The target was a bacterial cupin type-2 domain-containing protein.

Target sequence: MHTRNLLNDIPSPLPTELFQDLVSTNHLWIERILSHGHQTAPGEWYDQDEHEWILVVQGEANLLFVDPQTQAQQSVQLGPGDHINIPARQKHRVEWTHPDMTTVWLCVFY

Starting minibinder: GEAEVEALREELVPMLDELADSPSSEIGKKAFQVRRAKEAAMRELLIEMEAARAAGEEYDYSGIRNLLIEFINQAKELLAQQ

This is the structural model for those sequences.
């Protein structure tokens, strides 16, 4: 058995967000995601078919969500230890990630 | 265009959901691989659409359309096997 550390082996520079598989099974997969001032391109939204549970391990970020019925937008700030479950087909985007440090996300897709 | 991609995705996902409950673990594994590939393709689509918009070009959906059709065909084959 070998341990790995989510805070190790962080590349620099990060021209785009980096998505790295950690675990993949028949029922879910787990990724480390690295952001450094990155955000979802203007006018673009994730509208994914899988549920996504997200934990911020390090850094800071804002996610922007759209209520599918009202179209109202809600910004949610996440710091270390914060987590949120994003239901399938919930429109969201990365509104902001800290420009001076790497944000390390742990994401479970199920 | 975008509406066609949405329609293909809406056809594909219920088939993958049904296959997730397959009594065959091998079919379930293959269906999950299709789901992973579909998610990766949808992430790439967002990047490519932004690049086309930034260049003042219309996005050519033929690549993602063909890929989703292939995923649908794979899902149909798996459904036929269970």
């Amino acid at each position: 058995m070998h341990t790995r550390n989510l805070l190790n082996d962080i590349p620099s520079p990060l021209p785009t967000e980096l998505f790295q598989d950690l675990v993949s099974t028949n029922h879910l997969w787990i990724e480390r995601i690295l952001s450094h001032g990155h955000q979802t391109a203007p006018g673009e939204w994730y509208d994914q078919d899988e549920h996504e549970w997200i934990l911020v391990v390090q850094g800071e970020a804002n996610l922007l969500f759209v209520d599918p019925q009202t179209q109202a937008q809600q910004s949610v700030q996440l710091g270390p230890g914060d987590h949120i479950n994003i239901p399938a087909r919930q429109k969201h985007r990365v509104e902001w990630t800290h420009p001076d440090m790497t944000t390390v996300w742990l994401c479970v897709f199920y | 265009g975008e509406a066609e991609v949405e329609a293909l995705r809406e056809e594909l996902v219920p088939m993958l959901d049904e296959l997730a409950d397959s009594p065959s673990s091998e079919i379930g594994k293959k269906a999950f691989q299709v789901r992973r590939a579909k998610e990766a393709a949808m992430r790439e689509l967002l990047i490519e659409m932004e690049a086309a918009r930034a260049a003042g070009e219309e996005y050519d959906y033929s690549g993602i359309r063909n890929l989703l059709i292939e995923f649908i065909n794979q899902a149909k084959e798996l459904l036929a096997q269970q």

The structures and binding effects I describe, however plausible, were computed rather than measured.

## Arg9Gln + Arg43Tyr

The predicted status of Arg9Gln + Arg43Tyr was greatly diminished affinity versus the starting design, our first parent. On the binder's first helix, Arg9 had formed a salt bridge with target Asp49. On its second, Arg43 had rested against target Phe19 and paired with Glu31. The mutant had no reliable pose, so I could only suspect the loss of positive charges facing acidic partners.

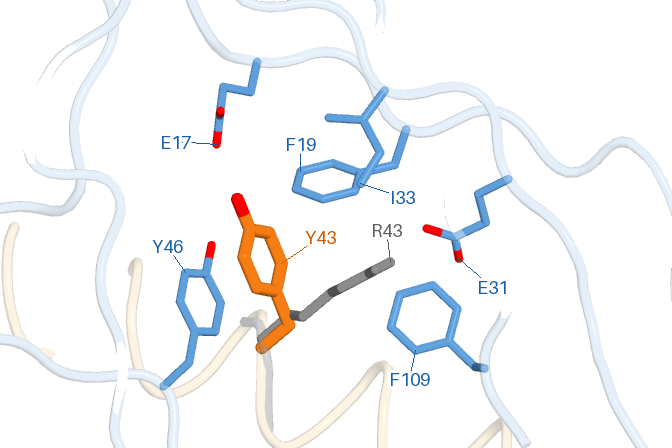
Arg43Tyr laid onto the parent's pose, with the old side chain gray, the new one orange, and target residues including Phe19 and Glu31 blue. Here and below, any dashes link polar atoms that lie close in one sampled model; only those that persist from model to model count as bonds in the text.

## Arg9Glu + Lys29Thr

My guess from the predictions was that Arg9Glu + Lys29Thr weakened binding severely. Again, no dependable pose emerged. Binder Lys29, on the second helix, had touched target Asn26, while the charge reversal at position 9 would have set an acid against target Asp49. Repulsion was plausible, but this pair could not separate the changes.

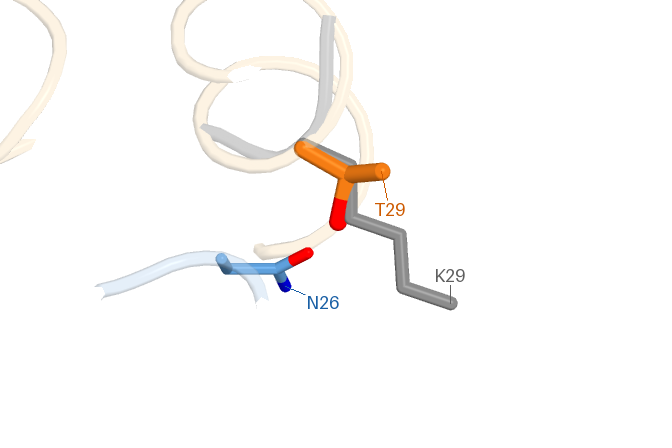
Lys29Thr laid onto the parent's pose, beside target Asn26.

## Arg36Lys + Met49Arg

With Arg36Lys + Met49Arg, the binder's predicted affinity rose sharply. On the second helix, Lys36 preserved arginine's contacts with the target: a salt bridge to Asp21, a hydrogen bond to Ser24 and packing against Trp29. Farther along, Met49 had only grazed target Glu44, whereas Arg49 formed a salt bridge with it. Binder Glu39 also traded one acidic neighbour for another, leaving target Glu31 and hydrogen-bonding to the backbone of Asp49.

The new charge pair was an attractive explanation, although neither change was tried alone. Both passed into the new parent.

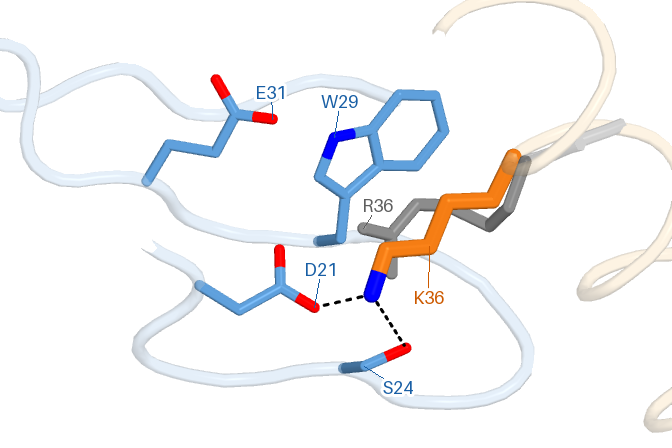
Arg36Lys with target Asp21, Ser24, Trp29 and Glu31.

## Glu6Gln + Lys36Trp

With Glu6Gln + Lys36Trp in place, modelled binding fell. On the binder's first helix, Glu6's salt bridge to target Arg89 became a hydrogen bond. Binder Trp36 still lay against target Trp29 but lost the polar links to Asp21 and Ser24. Each change removed a charge pair, and either loss could have mattered.

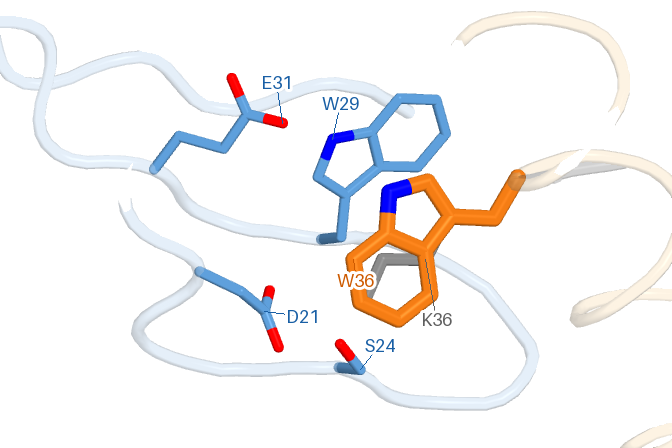
Lys36Trp with target Asp21, Ser24 and Trp29.

## Leu46Ile

When the binder carried Leu46Ile, its computed affinity held about steady. At this second-helix position, both isomers packed against target Glu44 and Tyr46, suggesting that the surface tolerated different branching. Binder Glu39 lost its backbone hydrogen bond and some packing without evident cost. The parent kept leucine.

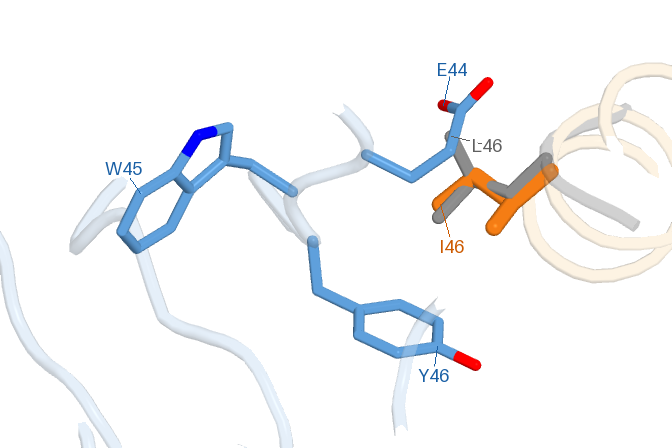
Leu46Ile beside target Glu44, Trp45 and Tyr46.

## Arg43Tyr + Leu46Glu

The Arg43Tyr + Leu46Glu mutant was predicted to bind far less strongly. It could not be placed with confidence, so its contacts were unknown. In the parent's geometry, it would have removed the positive partner of target Glu31 and put an acid near target Glu44, both plausibly unfavorable.

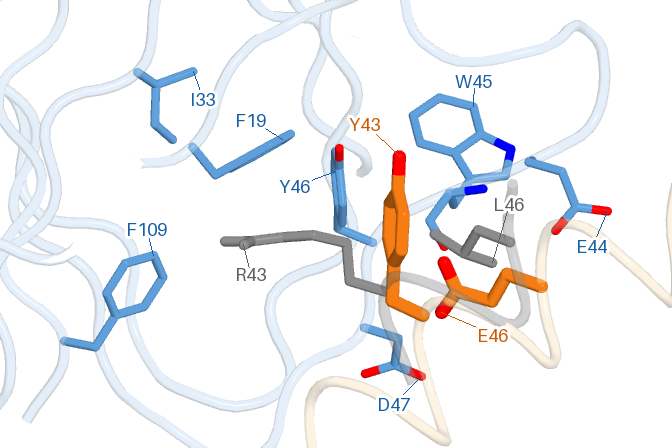
Arg43Tyr + Leu46Glu with target Phe19, Glu44, Trp45 and Tyr46.

## Arg43Tyr + Arg53Glu

For Arg43Tyr + Arg53Glu, the computed verdict was much diminished affinity versus the parent, with no trustworthy pose. Binder Arg53, late in the second helix, had only brushed target Pro42. Tyrosine at 43 was now common to three poor mutants, which made it a suspect, though adding an acid near this acidic target could also have hurt.

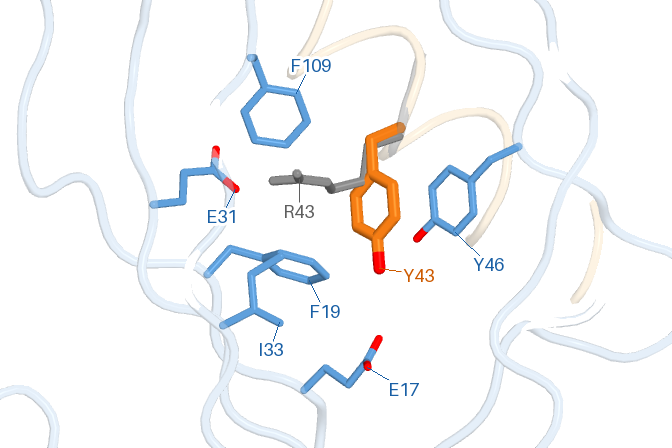
Arg43Tyr laid onto the parent's pose, near target Phe19, Glu31 and Tyr46.

## Arg43Glu + Arg53Val

My reading of the prediction was that Arg43Glu + Arg53Val greatly weakened binding. Binder Glu43 lay against target Phe19 and Tyr46, but the salt bridge to Glu31 was gone. Binder Val53 gave up the slight touch on target Pro42 and found no lasting partner. This suggested that packing at 43 was insufficient, although the second change clouded that inference.

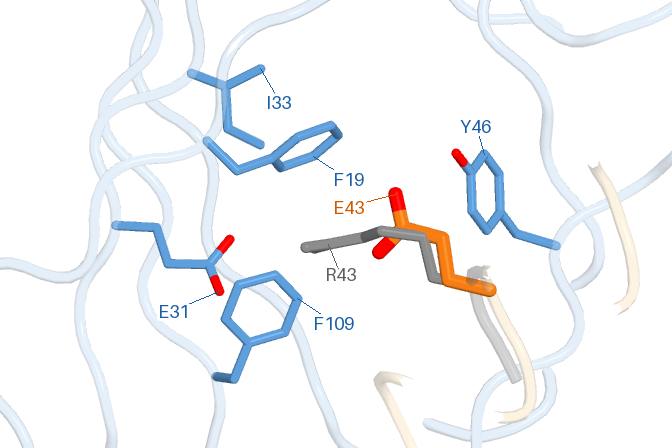
Arg43Glu among target Phe19, Glu31 and Tyr46.

## Glu39Phe

With Glu39Phe, the binder's expected affinity climbed substantially. In the middle of the second helix, Glu39 had touched target Trp29 and Glu50 and hydrogen-bonded to the backbone of Asp49, holding its charge near both acids. Phenylalanine gave up that bond and that charge, and nestled against target Trp29, Gln48, Glu50 and Phe109. Binder Arg43 also gained contact with target Tyr46, and binder Ile47 with target Phe19.

A better local fit may have helped, though that did not establish a need for a ring. This mutant became the parent.

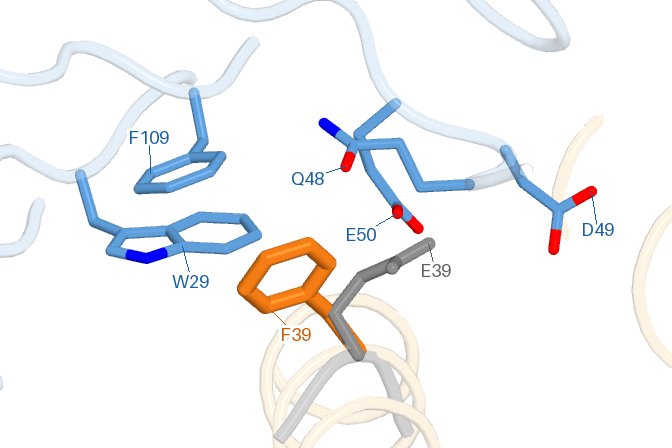
Glu39Phe with target Trp29, Gln48, Asp49, Glu50 and Phe109.

## Lys29Ser

With Lys29Ser in place, predicted binding stayed roughly level. Serine maintained lysine's contact with target Asn26 and added a hydrogen bond to it. Such bonds often gain little because they replace bonds to water, which may have applied here. The parent was unchanged.

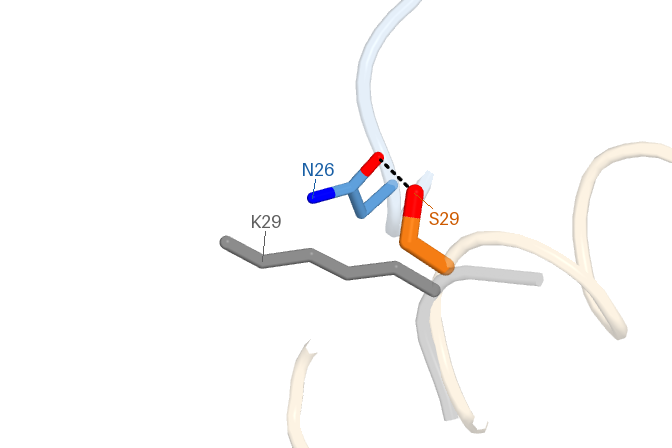
Lys29Ser beside target Asn26.

## Arg43Trp + Leu46Met

When the binder carried Arg43Trp + Leu46Met, its modelled affinity dropped. Trp43 retained packing against target Phe19 and Tyr46 but could not pair with Glu31. Met46 kept target Tyr46 and exchanged Glu44 for Trp45. The missing salt bridge was a plausible cause, although contacts also shifted elsewhere and neither change was isolated.

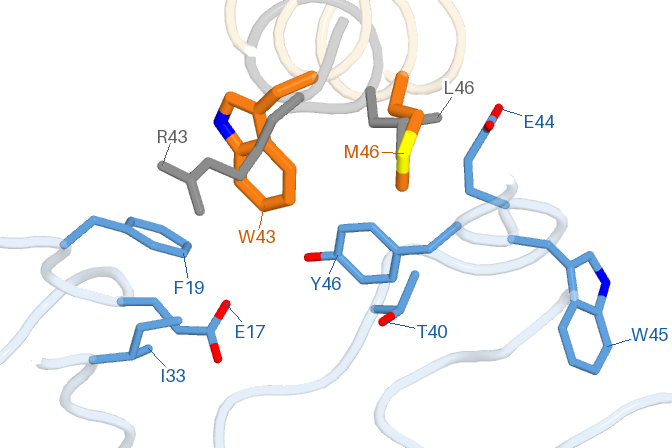
Arg43Trp + Leu46Met with target Phe19, Glu44, Trp45 and Tyr46.

## Leu46Ile on the Phe39 parent

The Leu46Ile mutant was expected to bind about as strongly as this newer parent. Isoleucine again reproduced leucine's contacts with target Glu44 and Tyr46. Either hydrophobic side chain apparently served, and leucine stayed.

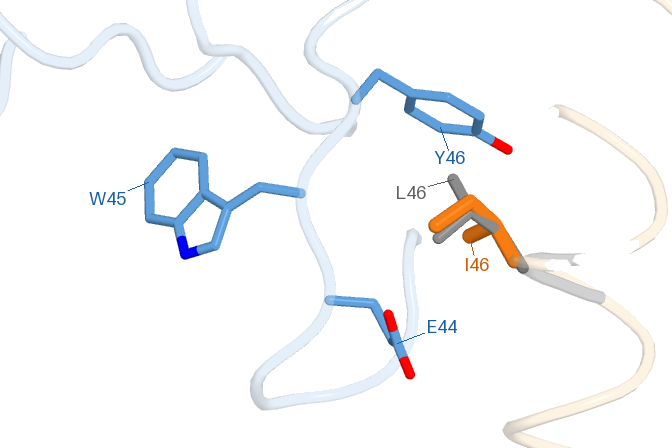
Leu46Ile against target Glu44, Trp45 and Tyr46.

## Lys29Thr

The predicted status of Lys29Thr was essentially retained affinity, and it was not carried forward. Like serine, threonine kept the contact with target Asn26 and added a hydrogen bond. Its harmlessness here pointed to Arg9Glu as the likelier problem in their earlier pairing, although the parent had since changed.

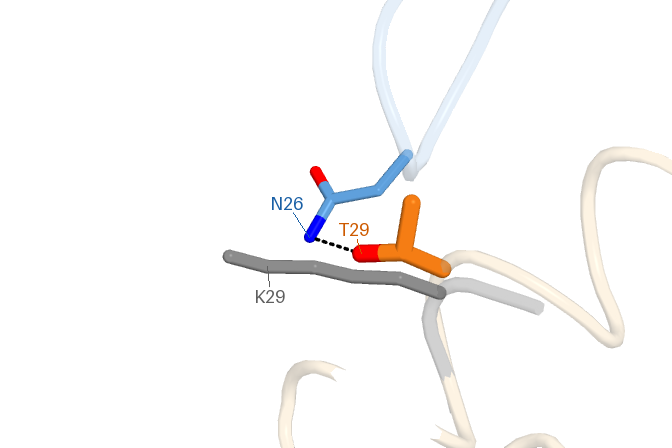
Lys29Thr next to target Asn26.

## Phe39Tyr + Arg43Leu

My guess, given the modelling, was that Phe39Tyr + Arg43Leu weakened binding drastically. Binder Tyr39 touched the same target residues as phenylalanine. Leu43 still met target Phe19 and Tyr46 but lacked the bridge to Glu31, and binder Ile47 lost its contact with Phe19. Once more, a loss accompanied removal of Arg43, though I could not exclude a cost from tyrosine's hydroxyl.

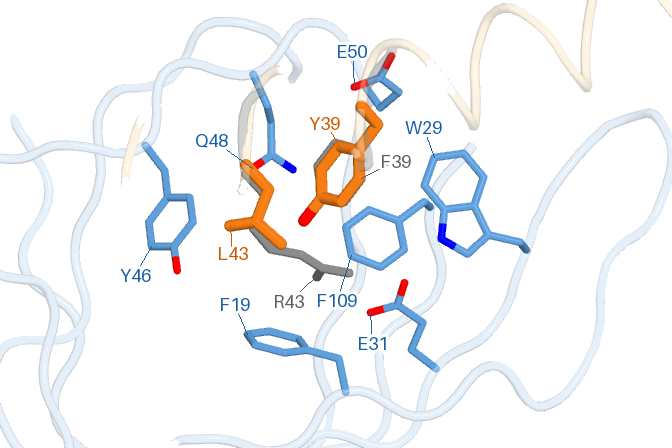
Phe39Tyr + Arg43Leu with target Phe19, Trp29, Glu31, Tyr46 and Phe109.

## Phe39Gln + Glu50Phe

With Phe39Gln + Glu50Phe, the binder's computed affinity fell. Gln39 kept target Trp29, Glu50 and Phe109 but lost Gln48. The binder's own Glu50, on the second helix, had touched target Ala41, and phenylalanine there reached Pro42 as well. With packing lost at one site and gained at the other, the contacts did not identify the cause.

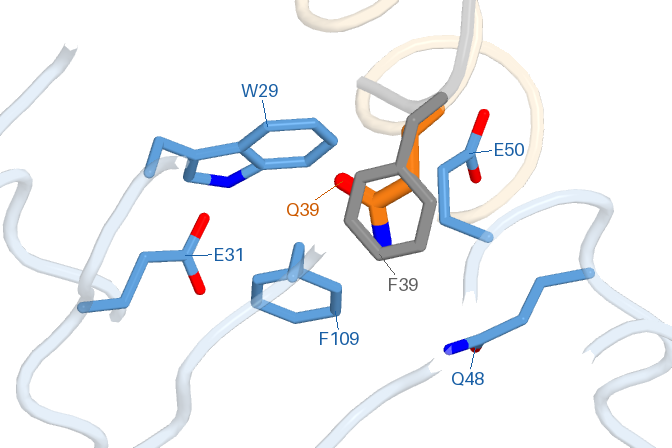
Phe39Gln with target Trp29, Gln48, Glu50 and Phe109.

## Phe39Asp

With Phe39Asp in place, modelled binding stayed about level. Of the ring's packing partners, aspartate kept only target Trp29, and its charge sat near target Glu31 and Glu50. Gains elsewhere, including a salt bridge from binder Glu6 to target Arg89, may have compensated, but other contacts disappeared. The contacts did not really explain why aspartate was tolerated where glutamate had fared so much worse. Phenylalanine remained.

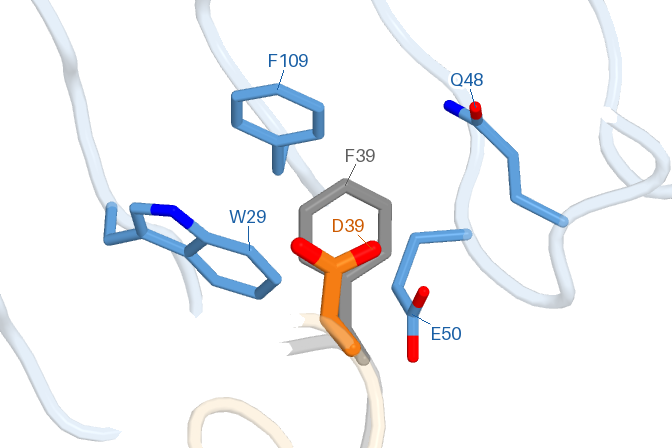
Phe39Asp with target Trp29, Gln48, Glu50 and Phe109.

## Phe32Met + Glu50Ala

When the binder carried Phe32Met + Glu50Ala, its predicted affinity rose. On the second helix, Phe32 had lain along target Asn26, His27, Leu28 and Trp29, and methionine added Thr25. Binder Ala50 only skimmed target Ala41, Pro42 and Glu44. Elsewhere, binder Asp21 and the backbone of Ala20 gained hydrogen bonds to target His27, and binder Glu6 paired with target Arg89.

Flexible methionine may have followed the loop better, or removing an acid near target Glu44 may have helped. Both changes were kept, with their shares unresolved.

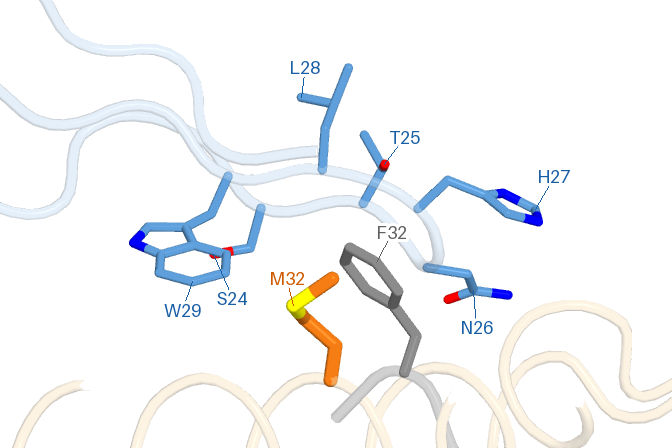
Phe32Met along target Ser24 through Trp29.

## What the target favored

That last mutant was the best overall. It carried Phe32Met + Arg36Lys + Glu39Phe + Met49Arg + Glu50Ala and was predicted to bind far better than the start.

Final sequence: GEAEVEALREELVPMLDELADSPSSEIGKKAMQVRKAKFAAMRELLIERAAARAAGEEYDYSGIRNLLIEFINQAKELLAQQ

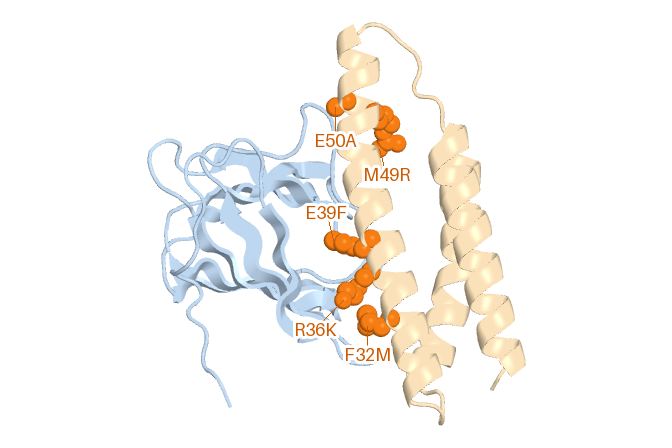
The final complex, with the target pale blue, the binder pale orange and side chains differing from the start as orange spheres.

The predictions favored positive side chains facing the target's acids. Binder Arg43 made the strongest case, pairing with target Glu31 while packing against Phe19 and Tyr46. Every mutant lacking it fared worse, although each carried a second change. Binder Arg9, Arg35 and Lys38 engaged the target's Asp49 and Glu50 patch, Lys36 met target Asp21, and Arg49 and Arg53 met target Glu44. Binder Glu6 supplied the opposite pairing, with target Arg89.

Among those charges, the predictions favored hydrophobic packing: methionine at binder position 32, introduced alongside a small alanine at 50, and leucine or isoleucine at 46. At 39 they preferred phenylalanine to glutamate, with aspartate an unexplained equal of the ring. Position 29 accepted lysine, serine or threonine. What they argued against was glutamate at 39 and, on the evidence of paired changes, giving up the salt bridges at 6, 9, 36 and especially 43, even for side chains that preserved the packing.